# Side-chain preferences of a nanobody modelled against a RelE/StbE toxin

The target was a bacterial mRNA interferase toxin of the RelE/StbE family, from a type II toxin-antitoxin system. Its site was mostly helical, mixing hydrophobic and charged side chains.

Target sequence: MTYKLIFTEQYEKRLRKFIKKHPEVLSQYEKTIKLLEVNPHHPSLRLHKLSGKLSDLHSVSINISYRITLELIFTKKEIIPVEIGSHDEVY

Starting nanobody (VHH): QVQLVESGGGMVQPGGSLRLSCAASGFTFSENYMHWVRRAPGKGPEWVSTISYNGRLKSYADSVEGRFTISRDNAKNTLYLQMNSLKPEDTALYYCAKLNWNPDEPSTLYWGQGTQVTVSS

Here is the predicted structure of the unmutated complex.
Amino acid sequence: MTYKLIFTEQYEKRLRKFIKKHPEVLSQYEKTIKLLEVNPHHPSLRLHKLSGKLSDLHSVSINISYRITLELIFTKKEIIPVEIGSHDEVY
Amino acid sequence: QVQLVESGGGMVQPGGSLRLSCAASGFTFSENYMHWVRRAPGKGPEWVSTISYNGRLKSYADSVEGRFTISRDNAKNTLYLQMNSLKPEDTALYYCAKLNWNPDEPSTLYWGQGTQVTVSS
């Protein structure tokens, strides 16, 4: 049973800018997306819930420098990416 | 067996146009982002463009934005790159690419043999 990623228009704009700025990260990004679909709890994702103003969101790692913040809806098996970038850019 | 077969390259004058095609087989094409990468003489690979599996997201390198258009036809398992206003700097071997991935290995890109584009002044 896999999760469905729901890409919003806002996230797609952010992703388009990220890919253009960091095309070298593209294969790692794609792996992250595929892992999220198969098993969002896979250890390499380092999935964790955020605190403070972002407490309704989770974060996963693309690599040591970049991550994706997302909504994780367990009951519907849905993932809604929100932001992508470095630590300072997404928090 | 994953296969990506690029075609549509050739020689053109500056300002000309070409349309590249990539025939894909051996994987579920509609479940993969697809990419164009090019390799100019004496240089390493350079990312050109990316398209999401349903075609809604398209991203381009600054050097080609406004001149190149990526597209896909999931019913035909085919990726395209429309190249307009070609410049000598666009001369390269062009590859289409997909992610080669499983959970236990580092991600890599698989690409075909490429198709040569030569823009001569």

All structures and effects on binding were computed, not measured. Each trial mutated the parent sequence, meaning the best design so far, and was compared with it. Numbering is sequential along each chain and follows no antibody scheme.

## 1. Positions 101 and 102

The first trial changed W to R at position 101 and N to W at position 102, in CDR3. W101 had packed against target K31, K34 and L35, while N102 had grazed K31. Predicted binding was greatly reduced. No reliable pose emerged, although arginine might have been repelled by the lysines.

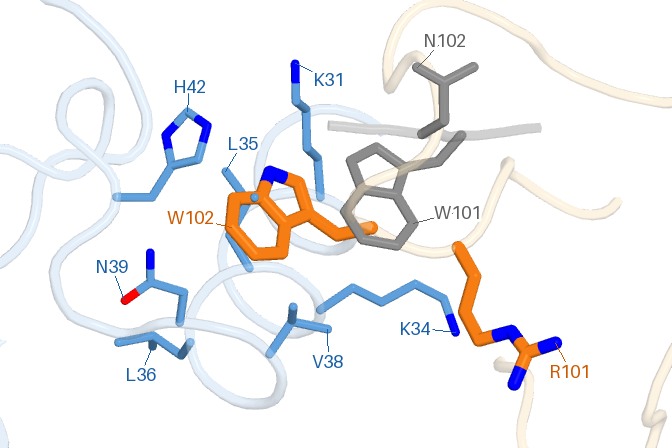
W to R at position 101 and N to W at position 102, overlaid on the parent pose near target K31, K34 and L35, with old side chains gray, new ones orange and target residues blue. Here and below, any dashes link polar atoms that lie close in one sampled model; the discussion ignores those that don't recur across predictions.

## 2. Positions 33 and 103

Y to R at position 33 (CDR1) accompanied P to W at position 103 (CDR3). The tyrosine had rested on target Y29 and E30, and the proline had skimmed target K31, L35 and H42. The variant scored far below the parent sequence. It could not be placed with confidence, so contacts offered no explanation.

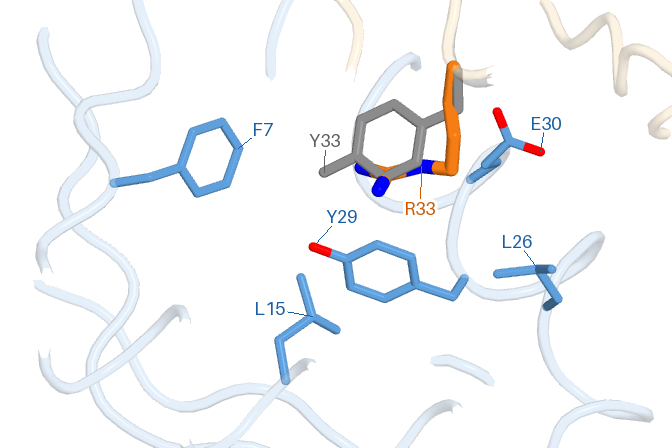
Y to R at position 33, overlaid on the parent pose near target Y29 and E30.

## 3. Positions 57 and 109

This trial combined L to F at position 57 (CDR2) with L to Y at position 109 (CDR3). L57 had touched target E12 and L15, whereas L109 had no lasting contact. The modelled interaction became much stronger, and both mutations entered the parent sequence. F57 additionally reached target R16 and I19, while Y109 packed against target S27 and hydrogen-bonded to its backbone. Either ring may have helped by covering surface beyond leucine's reach.

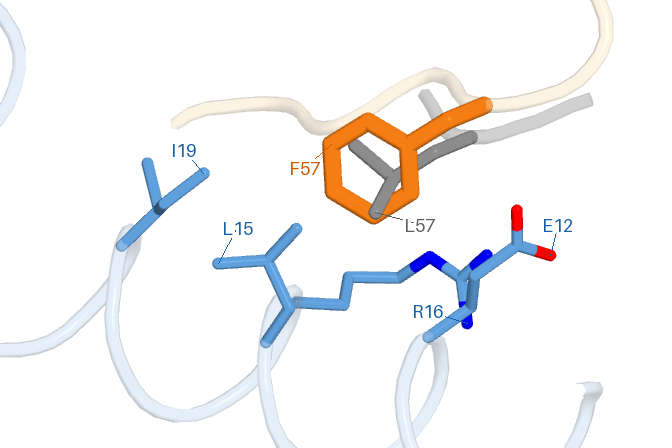
L to F at position 57, beside target E12, L15, R16 and I19.

## 4. Positions 58 and 109

K to I at position 58 (CDR2) was paired with Y to L at position 109. The K58 backbone had hydrogen-bonded to target R16, and Y109 had engaged target S27. Predicted binding fell sharply. I58 kept the backbone bond, but L109 hardly reached S27, suggesting that the tyrosine mattered, though a cost from isoleucine remained possible.

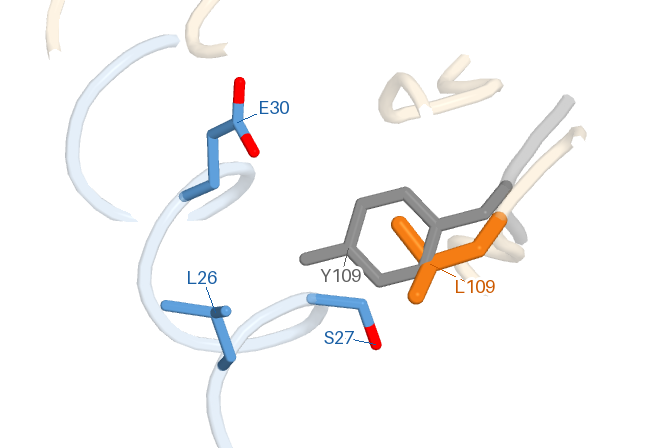
Y to L at position 109, near target L26, S27 and E30.

## 5. Position 57

F to D at position 57 replaced the ring lying across target E12, L15, R16 and I19. The modelled interaction became much weaker. The nanobody adopted a different pose, with D57 contacting target Y3, H41 and F74 and forming a salt bridge with target K77. A carboxylate probably suited neither the original hydrophobic patch nor the adjacent E12.

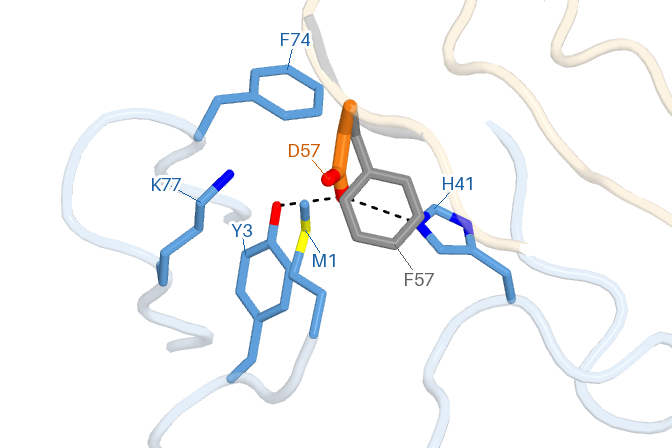
F to D at position 57, with the parent overlaid on the new pose near target Y3, H41, F74 and K77.

## 6. Positions 56 and 101

The mutations were R to N at position 56 (CDR2) and W to D at position 101. R56 had formed a salt bridge with target E12 and a hydrogen bond to the target F7 backbone, while W101 had covered target K34 and L35. The variant scored below the parent sequence. N56 made no persistent contact, and D101 formed a salt bridge with K34, which apparently could not offset the combined losses.

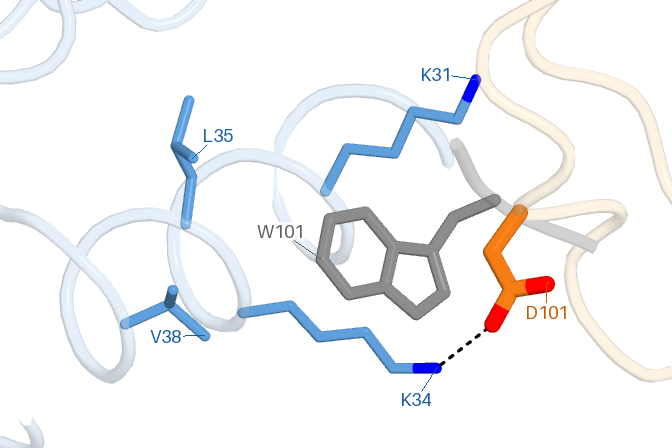
W to D at position 101, near target K31, K34 and L35.

## 7. Position 59

S to Y at position 59 enlarged a CDR2 residue that had only brushed target R16, I19 and K20. Predicted binding was greatly reduced. Y59 packed against target I19 and L26, while binder W47 lost I19 and binder H35 lost L26. The ring seemingly displaced its neighbours from surface they already covered.

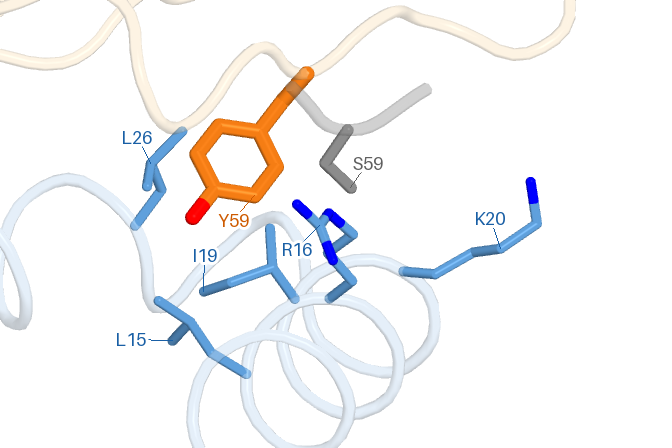
S to Y at position 59, near target I19 and L26.

## 8. Positions 56 and 105

R to W at position 56 came with E to D at position 105 (CDR3). R56 had engaged target F7 and E12, and the E105 backbone had hydrogen-bonded to target K31. The pair scored far below the parent sequence. W56 lay against target F7, E12 and L15 without arginine's polar bonds, and binder positions 103 and 105 lost their backbone bonds to K31. Added bulk or a shifted CDR3 could have been responsible.

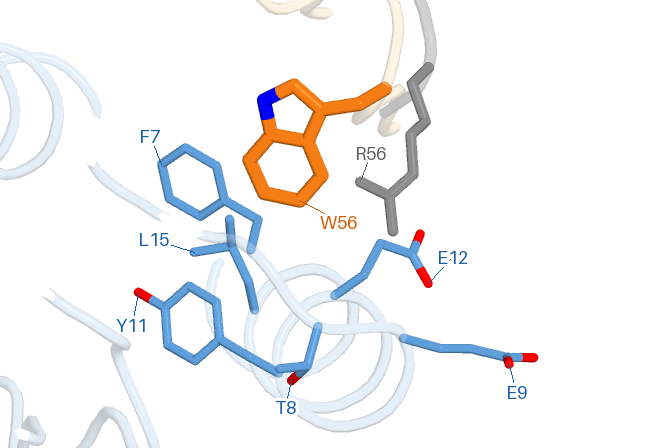
R to W at position 56, beside target F7, E12 and L15.

## 9. Position 103

P to L at position 103 altered a residue whose backbone had accepted a hydrogen bond from target K31. The modelled interaction weakened. L103 touched target L35 but lost that bond, and binder S107 stopped hydrogen-bonding to target S27. Proline's rigidity may have held CDR3 in a favorable shape.

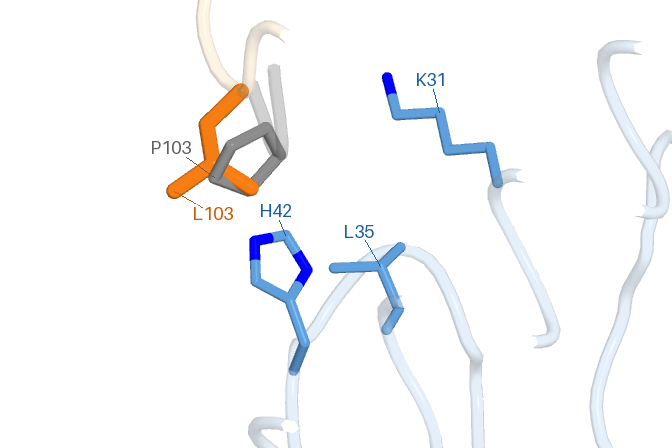
P to L at position 103, near target K31, L35 and H42.

## 10. Positions 31 and 58

E to W at position 31 (CDR1) was combined with K to Y at position 58. Their backbones had hydrogen-bonded to target K34 and R16, respectively. A large reduction in predicted binding followed. Those bonds survived and Y58 packed against R16, but binder R56 lost its bond to target F7, and binder F57 its packing on target E12. The larger residues perhaps disturbed neighbouring contacts.

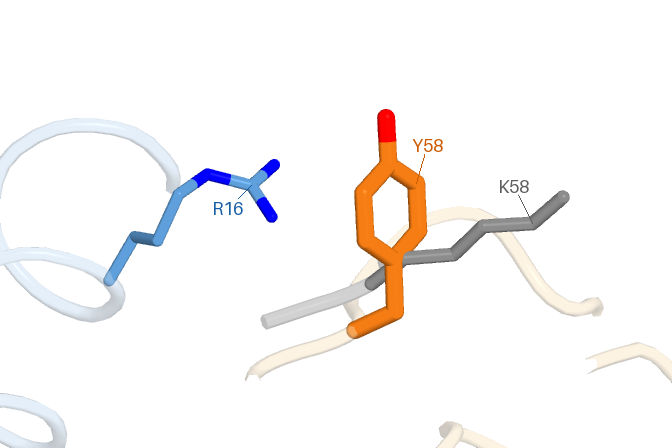
K to Y at position 58, beside target R16.

## 11. Positions 32 and 107

This trial changed N to Y at position 32 (CDR1) and S to A at position 107 (CDR3). N32 had grazed target K34, while S107 had touched target S27 and K31 and hydrogen-bonded to S27. Predicted binding improved, and both mutations were carried forward. Y32 packed against K34, and A107 retained serine's packing without its hydrogen bonds. A ring along the lysine's hydrocarbon chain plausibly helped, although neither mutation was tested alone.

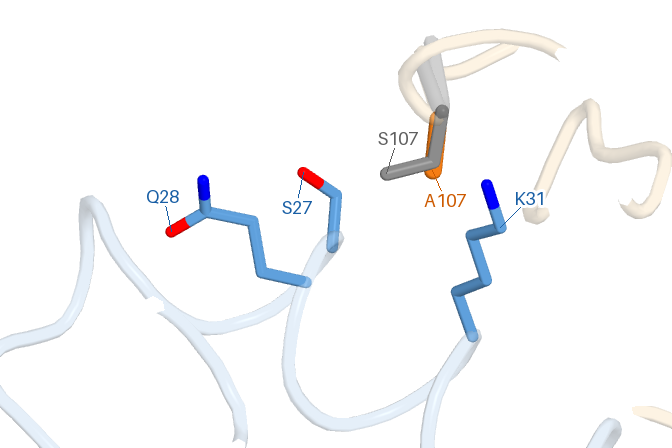
S to A at position 107, near target S27, Q28 and K31.

## 12. Position 33

Y to W at position 33 replaced a ring that by then only skimmed target F7, L15, Y29 and E30. The variant scored above the parent sequence and succeeded it. W33 packed against target F7, Y29, E30 and I33, with a backbone hydrogen bond to E30. The larger indole probably filled this surface better, outweighing the loss of binder R56's polar bonds.

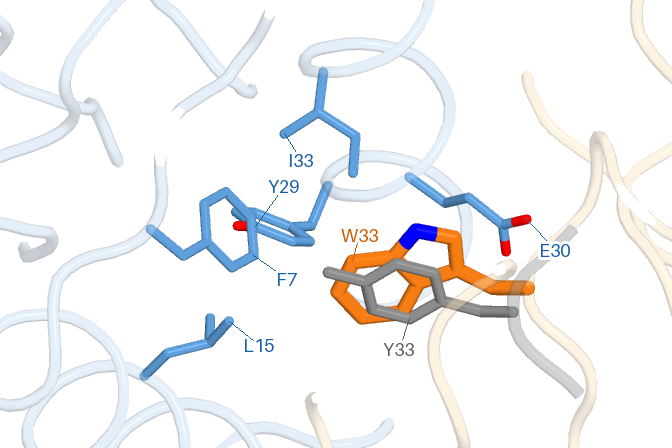
Y to W at position 33, among target F7, Y29, E30 and I33.

## 13. Position 109

The mutation was Y to K at position 109. The tyrosine had rested on target L26 and S27, hydrogen-bonding to their backbones and to target E30. Predicted binding was reduced. K109 kept only the packing against S27, suggesting that a flexible amine could not replace a hydroxyl positioned by a rigid ring.

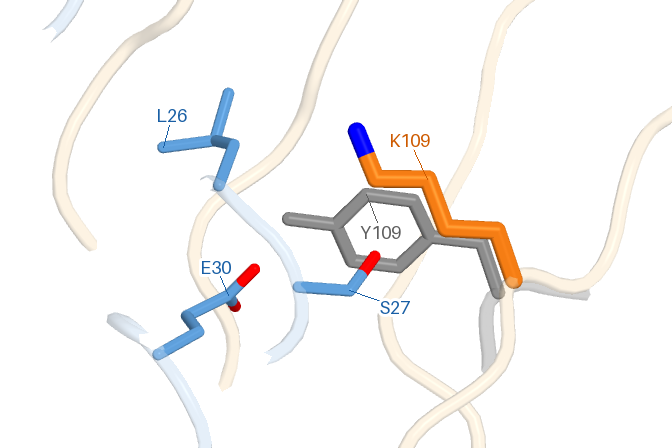
Y to K at position 109, near target L26, S27 and E30.

## 14. Positions 57 and 101

F to D at position 57 was joined by W to D at position 101. F57 had covered target E12, L15, R16 and I19, and W101 target K34 and L35. The modelled interaction became far weaker. D57 formed a salt bridge with R16 but sat near the like-charged E12, while D101 scarcely met the target. Lost aromatic packing and charge repulsion probably both contributed.

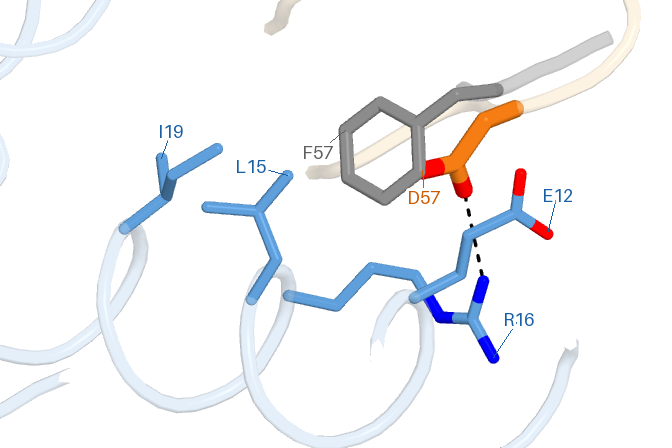
F to D at position 57, beside target E12, L15, R16 and I19.

## 15. Positions 53 and 99

Y to H at position 53 (CDR2) accompanied L to E at position 99 (CDR3). Y53 had brushed target E37, and L99 had packed against target E30 and K31. The variant scored far below the parent sequence. H53 had no stable contact, E99 lay against the negative E30, and binder Y109 lost its bond to that residue. Repulsion between the glutamates was a likely cause, though it was not isolated.

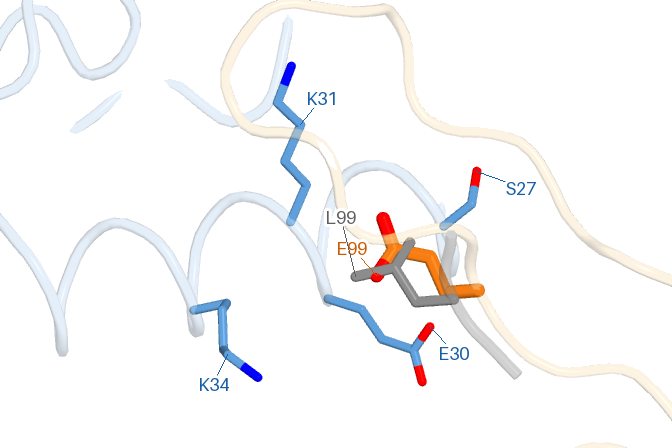
L to E at position 99, near target E30 and K31.

## 16. Positions 99 and 101

L to N at position 99 was paired with W to Y at position 101. The leucine had contacted target E30 and K31, and the tryptophan target K34 and L35. Predicted binding dropped steeply. N99 hydrogen-bonded to the target S27 backbone, while Y101 touched E30, K31 and K34 but missed L35. Binder Y32 lost target K34 and binder Y109 lost target L26, so the more polar pair may have unsettled the surrounding packing.

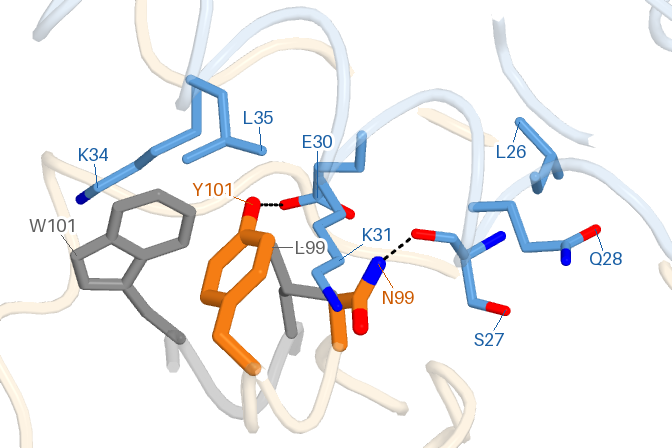
L to N at position 99 and W to Y at position 101, near target S27, E30, K31, K34 and L35.

## What the predictions favored

The best design came from trial 12 and scored far above the start. It carried Y32, W33, F57, A107 and Y109, and its interface was confidently predicted.

Final sequence: QVQLVESGGGMVQPGGSLRLSCAASGFTFSEYWMHWVRRAPGKGPEWVSTISYNGRFKSYADSVEGRFTISRDNAKNTLYLQMNSLKPEDTALYYCAKLNWNPDEPATYYWGQGTQVTVSS

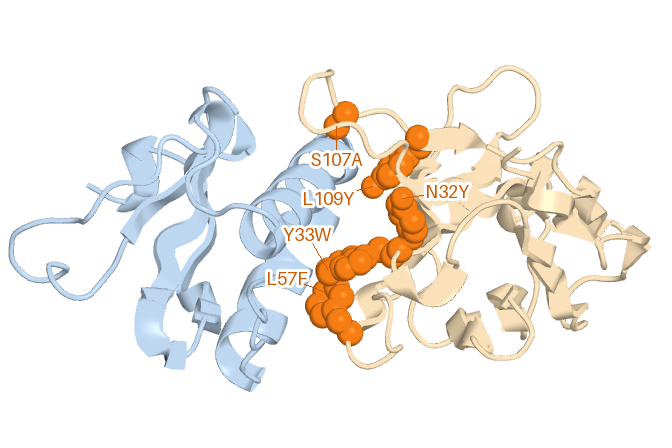
The final complex, with the target pale blue, the binder pale orange and side chains that differ from the start as orange spheres.

The predictions favored aromatic binder residues on hydrophobic surface and along the carbon chains of charged residues: W33 at target F7, Y29 and I33, F57 at target L15, R16 and I19, and W101 at target K34 and L35. Binder Y109 combined packing with hydrogen bonds around target L26, S27 and E30, while binder Y32 and A107 were favored as a pair. Binder H35 and W47 covered target L26, and framework D62 and E65 formed salt bridges with target K20, but these were never varied.

The predictions also favored keeping the binder's small serine at 59, its proline at 103 and, on evidence from paired mutations, its hydrophobic leucine at 99. They disfavored acidic side chains beside target E12 or E30, bulk that crowded existing contacts, and charged replacements for the interface aromatics, even where a new salt bridge formed.